# Shaping a nanobody's loops against an ABM domain-containing protein

The starting design is a 122-residue nanobody with no reliably predicted position on its target, an ABM domain-containing protein. All structures and binding outcomes here are computational estimates, and none has been measured.

Target sequence: MIIVNAKFYIKEDKKSQFLKEIEGLISASKKDEGCLEYSLYESTDNQLEFVMIENWESQEAIEKHNTNPLLLAFAKNLSTYSSKKPVLQIAETK

Starting design: QVQLVETGGGLVQPGGSLRLSCTASGFSYGGRYMYWVRQAPGKGLEWLSGIKGVTGKTSYARSVKGRFTISRDNAKNTLYLQMNSLQPDDTAVYFCVKRDTFPLLGETREYWGQGTQVTVSS

Co-folded model of the target and the binder:
Amino acid sequence: MIIVNAKFYIKEDKKSQFLKEIEGLISASKKDEGCLEYSLYESTDNQLEFVMIENWESQEAIEKHNTNPLLLAFAKNLSTYSSKKPVLQIAETK
Amino acid sequence: QVQLVETGGGLVQPGGSLRLSCTASGFSYGGRYMYWVRQAPGKGLEWLSGIKGVTGKTSYARSVKGRFTISRDNAKNTLYLQMNSLQPDDTAVYFCVKRDTFPLLGETREYWGQGTQVTVSS
Repeated sequence: MIIVNAKFYIKEDKKSQFLKEIEGLISASKKDEGCLEYSLYESTDNQLEFVMIENWESQEAIEKHNTNPLLLAFAKNLSTYSSKKPVLQIAETK
Repeated sequence: QVQLVETGGGLVQPGGSLRLSCTASGFSYGGRYMYWVRQAPGKGLEWLSGIKGVTGKTSYARSVKGRFTISRDNAKNTLYLQMNSLQPDDTAVYFCVKRDTFPLLGETREYWGQGTQVTVSS
């Protein structure tokens, strides 16, 4: 199993647009083959910081997910919502 | 941290065959495009063959099409290059390369092996 944490840092005036767009991505990603978890969490310390917690069966599942049109569209627009670059953390379970 | 190790190089006579192996260790998030390049003495890098991770689609440079076959064993994390009908101008250092794309970061990263020498000579 592979764990992906994607951390997002969002501009205050873009928060509503970000949440609306990422809702579609979450729905589509949960249907992607090999997706075990795909959930967005908001930081209690800063309501402009978010983490997507993703669990995948395999590296192949992630590779297929990286071709998802909604992910690609979201990634293309992400800089317009972001106050700084996202951070990706990836680990494999034993 | 992705690491690539090539093996299977050596000395072979013209018309001979070799199978190169590239074993990957570590994990990468991005797409799994893997390919072989070579560098002959005093020449630049020449792309030879690639395999796409999602589709398994293979492609070949015209110079090696029909003689070389790329394949992959996902269970062993190993990429292969079967080289047949080798000729002296196939003499080169052969490198395995992994190319990962990270859509959320807008980045492409390449990981290179150390290379393995192939010498075709009588």

Residues are numbered sequentially along each chain, not by an antibody scheme. Every change is made in the binder, and each variant is built on and compared with the template, the best design so far.

## The CDR1 and CDR3 loops

Y29->V/G31->N/F102->V replaces an aromatic residue in each of CDR1 and CDR3 with valine, and a CDR1 glycine with asparagine. While the template's position is uncertain, none of its residues has known contacts. Is the target predicted to be bound less tightly?

Result: Yes, less tightly in the prediction, so the starting design remains the template. The variant cannot be placed reliably either, leaving no contacts to explain the loss.

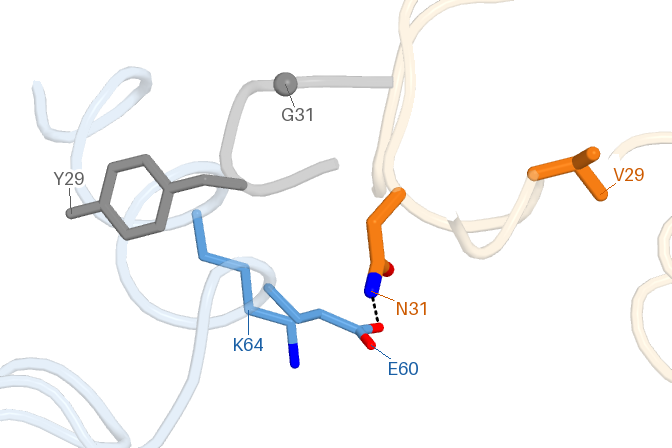
Y29->V and G31->N near target E60 and K64, with the old binder laid onto the new pose, old side chains gray, new ones orange and target residues blue. Here and below, any dashes link polar atoms that lie close in one sampled model; the text counts only contacts that most of the models share.

Y29->M/R32->E/L105->Q puts methionine in CDR1, reverses a charge there and makes a CDR3 leucine polar. What is your best estimate: does it strengthen, weaken or preserve binding?

Result: Weakens, by this estimate. No clear binding mode emerges, so the charge reversal cannot be separated from the other changes.

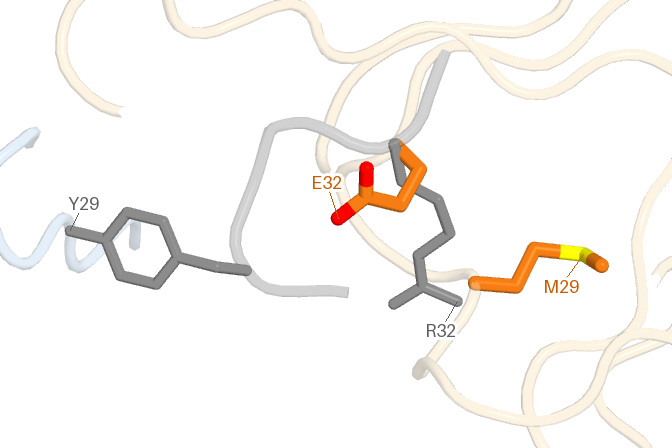
Y29->M and R32->E, with the old binder laid onto the new pose and no target residue close enough to draw.

G30->H/G31->D/L105->Q pairs the same CDR3 glutamine with side chains in place of two CDR1 glycines. How is it expected to bind compared with the template?

Result: More weakly, as modelled, and its placement stays uncertain. Glycine allows backbone shapes that other residues resist, so restricting CDR1 may contribute, as may losing the leucine.

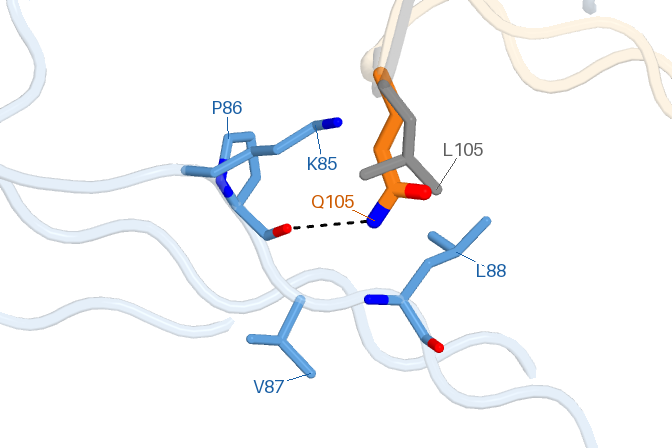
L105->Q with target K85, P86, V87 and L88.

R32->Y/R99->K/T108->V removes a positive charge from CDR1 and makes two fairly conservative changes in CDR3. True or false: this variant is predicted to bind less tightly than the template?

Result: False; predicted binding is roughly equal, and the template stays. There is still no dependable structure of the complex to interpret.

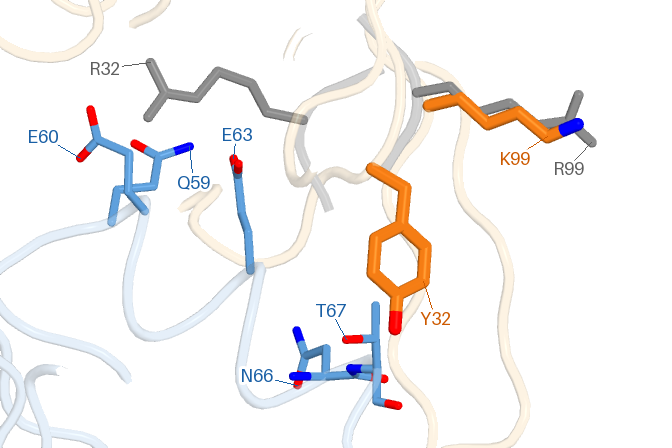
R32->Y and R99->K with target Q59, E60, E63, N66 and T67.

Y29->N/P103->L/L104->G shrinks the CDR1 tyrosine, replaces a rigid CDR3 proline and strips the side chain from its neighbour. Would you expect it to damage the interface?

Result: Yes, predicted binding suffers. The variant has no settled position, though a looser CDR3 with less nonpolar surface is one possible cause.

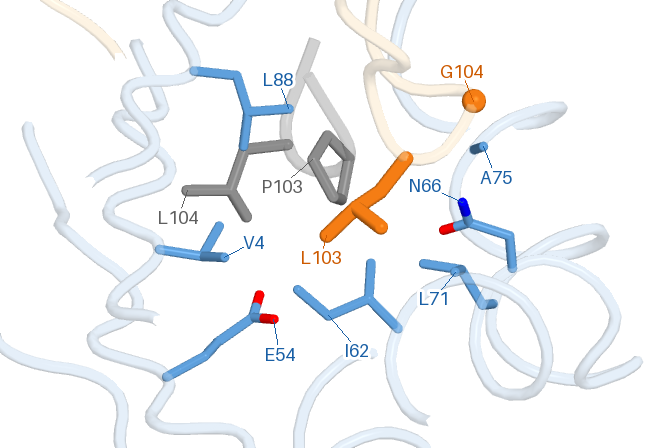
P103->L and L104->G among target V4, E54, I62, N66, L71, A75 and L88, with the old binder laid onto the new pose.

K98->N/L104->D/L105->W stays within CDR3, removing a lysine and exchanging adjacent leucines for an acid and a large ring. Will the modelled binder hold the target less tightly?

Result: Yes, less tightly by computation. Aspartate is costly to bury and tryptophan needs room, but without trustworthy contacts these remain guesses.

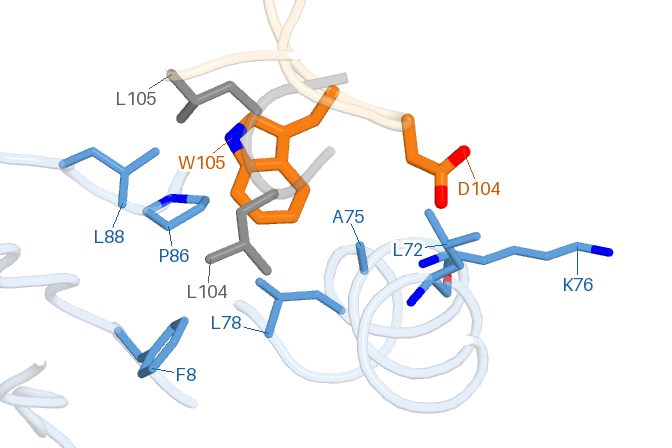
L104->D and L105->W with target F8, L72, A75, K76, L78, P86 and L88.

S28->N/P103->T/E107->Y enlarges a CDR1 serine and removes a proline and a negative charge from CDR3. Would you estimate that binding is strengthened, weakened or preserved?

Result: Weakened, by this estimate. The complex remains unresolved, and so does the reason.

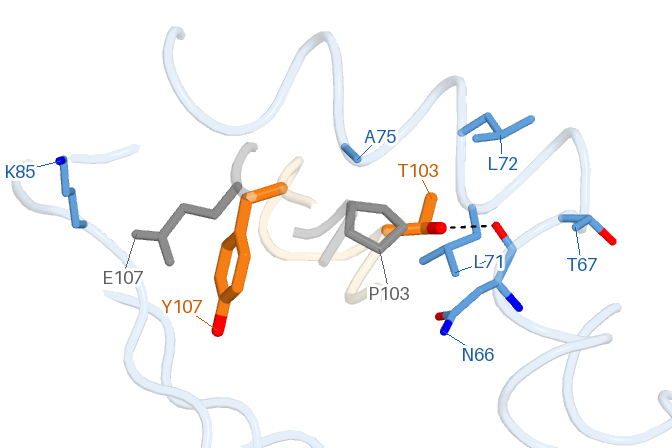
P103->T and E107->Y with target N66, T67, L71, L72, A75 and K85.

G31->S/Y33->R/R99->K adds a serine and an arginine to CDR1 and swaps one basic CDR3 residue for another. How would you describe its predicted binding relative to the template?

Result: It is predicted to bind about as well, again without a definite position. The changes are not carried forward.

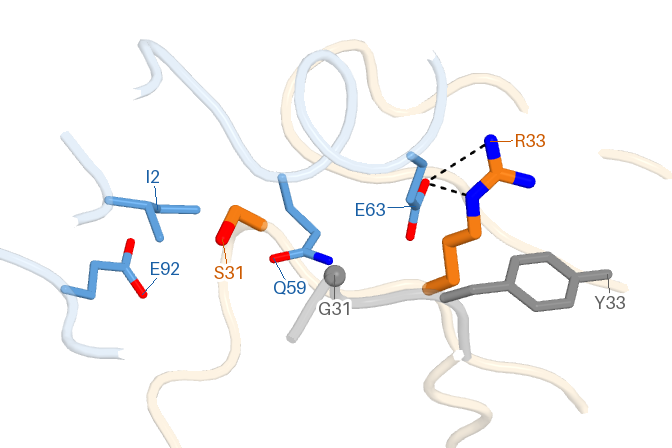
G31->S and Y33->R with target I2, Q59, E63 and E92, the old binder laid onto the new pose.

## CDR2 and its neighbouring loops

Y29->A/V54->A/G106->Q trims one residue each in CDR1 and CDR2 to alanine and replaces a CDR3 glycine. None of the old residues has an established partner. True or false: the variant is expected to bind less tightly than the template?

Result: False; it is predicted to bind more tightly and becomes the template, now with a defined position on the target. Binder A29 makes no consistent contact, A54 grazes target E63 and K64, and binder Q106 brushes target A75 and K76. Such faint contacts do not explain the gain. The changes may instead let the loops settle so that other residues reach the surface, but none can be credited alone.

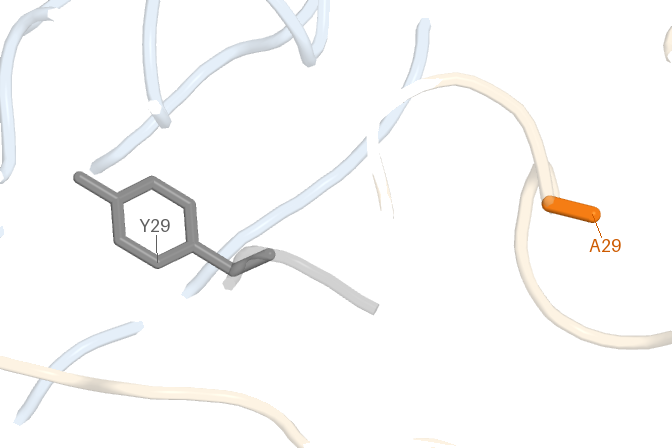
Y29->A, with the old binder laid onto the new pose and no target residue close enough to draw.

A54->K/T101->Y/P103->H alters CDR2 and CDR3. Binder A54 lies at the fringe of target E63 and K64, binder T101 just reaches target N66, and binder P103 rests against target N66, L71 and L72. Can you tell whether the modelled interface is damaged?

Result: Yes, predicted binding suffers greatly, and the variant can no longer be placed with confidence. The new lysine might be repelled by target K64, although target E63 could attract it. Tyrosine may crowd target N66, or histidine may be too polar for the target's leucines.

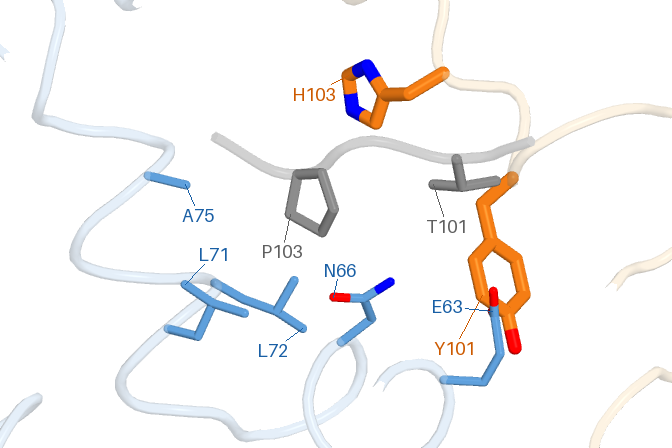
T101->Y and P103->H with target E63, N66, L71, L72 and A75, the variant laid onto the template's pose.

## CDR3 and the target's nonpolar surface

S28->L/L104->W/L105->Y enlarges three side chains. Binder S28 only skims target E92. Binder L104 nestles against target F8, L71, F74 and A75, where a strand meets a helix, and binder L105 lies on target P86 and L88. Is the target expected to be bound less tightly?

Result: Yes, far less tightly in the prediction, with no reliable binding mode left. The leucines already match these nonpolar surfaces, and larger, rigid rings probably do not fit the same spaces.

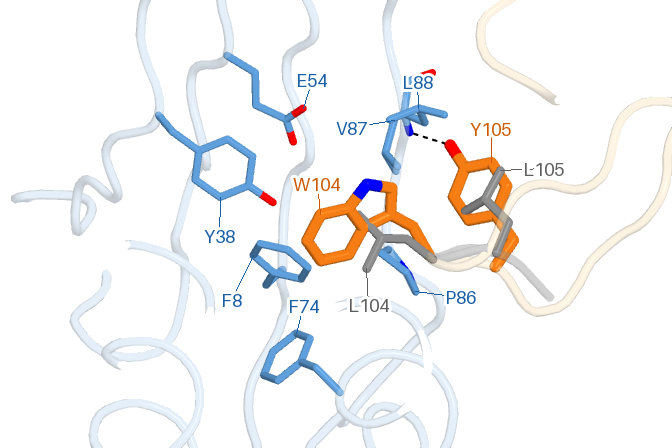
L104->W and L105->Y with target F8, Y38, E54, F74, P86, V87 and L88.

G30->P/P103->A/L105->Y adds a proline to CDR1, removes one from CDR3 and repeats the tyrosine. Binder G30 lightly touches target Q59 and E60, binder P103 meets target N66, L71 and L72, and binder L105 covers target P86 and L88. By your estimate, does this strengthen, weaken or preserve binding?

Result: Weakens it sharply, by this estimate, and the position becomes uncertain. L105->Y is now common to two large losses, which makes it suspect without isolating it. Proline could also force CDR1 into an unsuitable shape.

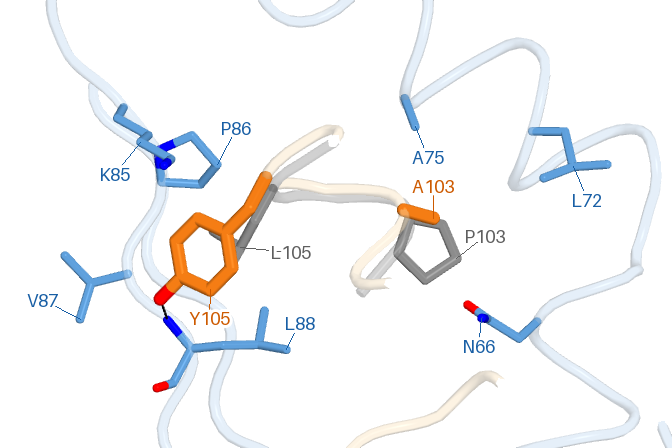
P103->A and L105->Y with target N66, L72, A75, K85, P86, V87 and L88.

## The target's helices and adjoining strands

R32->S/G53->I/P103->W changes all three loops where they face the target's helices. Binder R32 packs against and hydrogen-bonds to target Q59, binder G53 scarcely reaches target E60, and binder P103 sits on target N66, L71 and L72. How should the variant's computed binding compare with the template's?

Result: It is predicted to bind far more tightly and becomes the template. Binder S32 hydrogen-bonds to target E63 through both backbone and side chain, while binder I53 packs against that same glutamate. Binder W103 lies against target N66 and L72 and hydrogen-bonds to the backbone of that asparagine. Elsewhere, binder F27 gains packing against target I2, I90 and E92, while binder F102 loses its contact with target I90.

A plausible reading is that the short serine lets CDR1 approach more closely, isoleucine fills space that glycine leaves empty, and tryptophan offers both a broad surface and a hydrogen-bond donor that proline lacks. Their separate contributions are unknown.

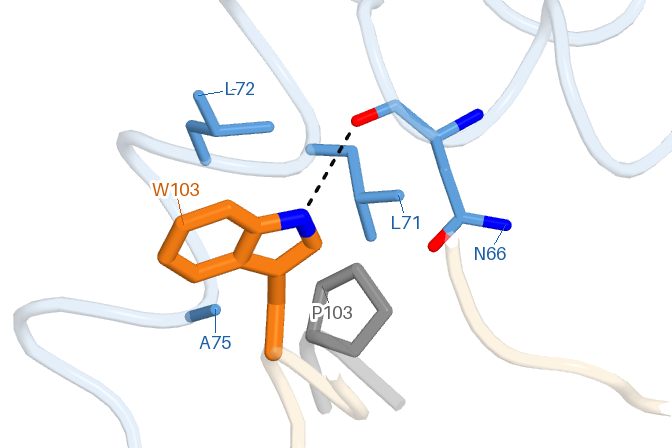
P103->W with target N66, L71, L72 and A75.

F27->Y/T101->D/F102->P adds a hydroxyl to CDR1 and an acid and a proline to CDR3. Binder F27 rests on target strand residues I2, I90 and E92, binder T101 grazes target N66, and binder F102 leans on target L88. True or false: the variant is predicted to bind less tightly than the template?

Result: True, far less tightly as modelled, and no dependable placement survives. The hydroxyl may be awkward beside the target's isoleucines, the acid may be poorly accommodated, or proline may bend CDR3 while removing an aromatic contact.

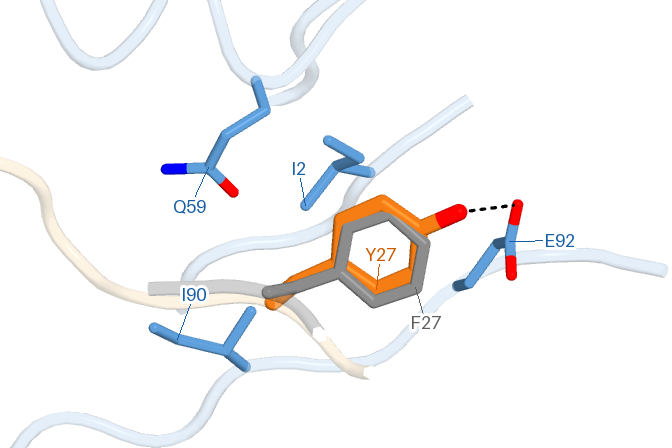
F27->Y with target I2, Q59, I90 and E92.

G31->S/S32->Y/W103->P enlarges two CDR1 residues and restores the CDR3 proline. The backbone of binder G31 hydrogen-bonds to target N66, binder S32 bonds to target E63, and binder W103 engages target N66 and L72. Would you predict damage to the interface?

Result: Yes, predicted binding suffers badly. Binder S31 hydrogen-bonds to target Q59 and packs against target E63, but binder Y32 finds no steady partner and P103 keeps only target L72. The new contacts apparently cannot repay the lost hydrogen bonds to target E63 and N66.

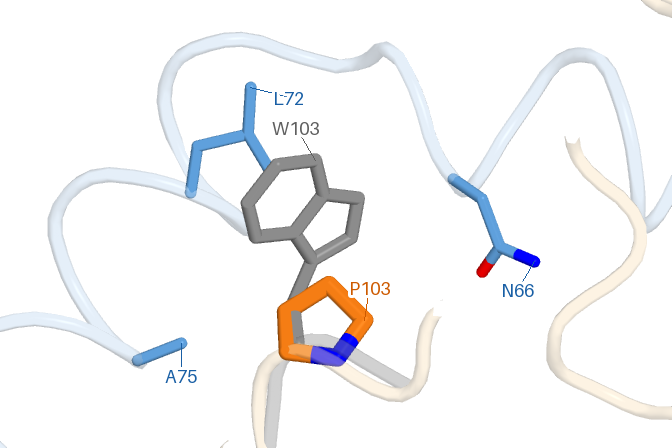
W103->P with target N66, L72 and A75.

I53->Y/W103->I/L104->A puts a ring in CDR2 and shrinks two CDR3 side chains. Binder I53 presses on target E63, binder W103 on target N66 and L72, and binder L104 on target F8, L71, F74, A75 and L78. Will the target be held less tightly in the prediction?

Result: Yes, predicted binding is far weaker, and the binder's position is again undefined. Isoleucine cannot supply tryptophan's side-chain hydrogen bond and alanine fills much less space than leucine, so CDR3 likely loses much of its hold. The tyrosine may also contribute.

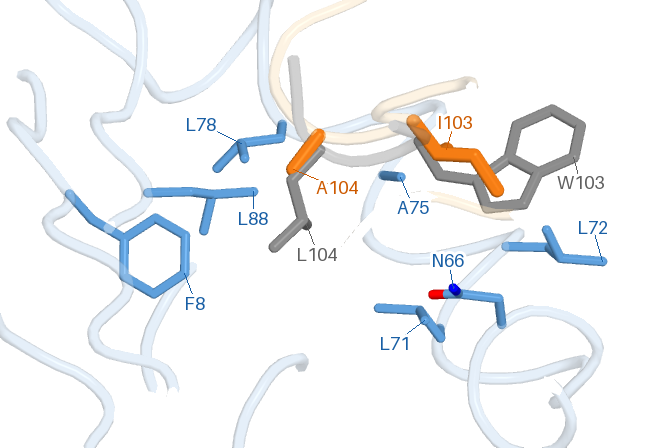
W103->I and L104->A with target F8, N66, L71, L72, A75, L78 and L88.

## The whole interface

The best design combines Y29->A/V54->A/G106->Q with R32->S/G53->I/P103->W. It is predicted to bind far better than the starting design, through a confidently modelled interface.

Final design: QVQLVETGGGLVQPGGSLRLSCTASGFSAGGSYMYWVRQAPGKGLEWLSGIKIATGKTSYARSVKGRFTISRDNAKNTLYLQMNSLQPDDTAVYFCVKRDTFWLLQETREYWGQGTQVTVSS

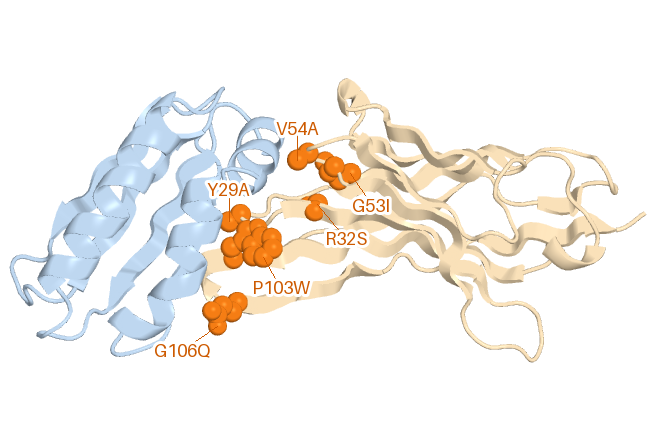
The whole final complex, with the target pale blue, the binder pale orange and side chains that differ from the start as orange spheres.

In CDR3, the predictions favor a run of nonpolar side chains of the right sizes. Binder W103 combines packing with a hydrogen bond to the backbone of target N66. Leucine suits binder position 104, against target F8, L71, F74, A75 and L78. Binder F102 and L105 share target L88, with the latter also covering target P86, and binder E107 forms a salt bridge with target K85.

In CDR1, they favor phenylalanine at 27 against the target's strands, followed by small residues that bring the backbone close. Binder S28 makes a backbone hydrogen bond to target Q59, binder A29 and G31 to target N66, and binder S32 to target E63. Binder A29 also packs against target V4, while the binder's aliphatic I53 and A54 in CDR2 rest on target E63.

Because the changes come in groups, the cautions are inferences. The predictions disfavor variants that replace the binder's leucines at 104 and 105 with aromatic, polar or tiny residues, put proline at 30 or 102, or give up the hydrogen bonds to target E63 and N66.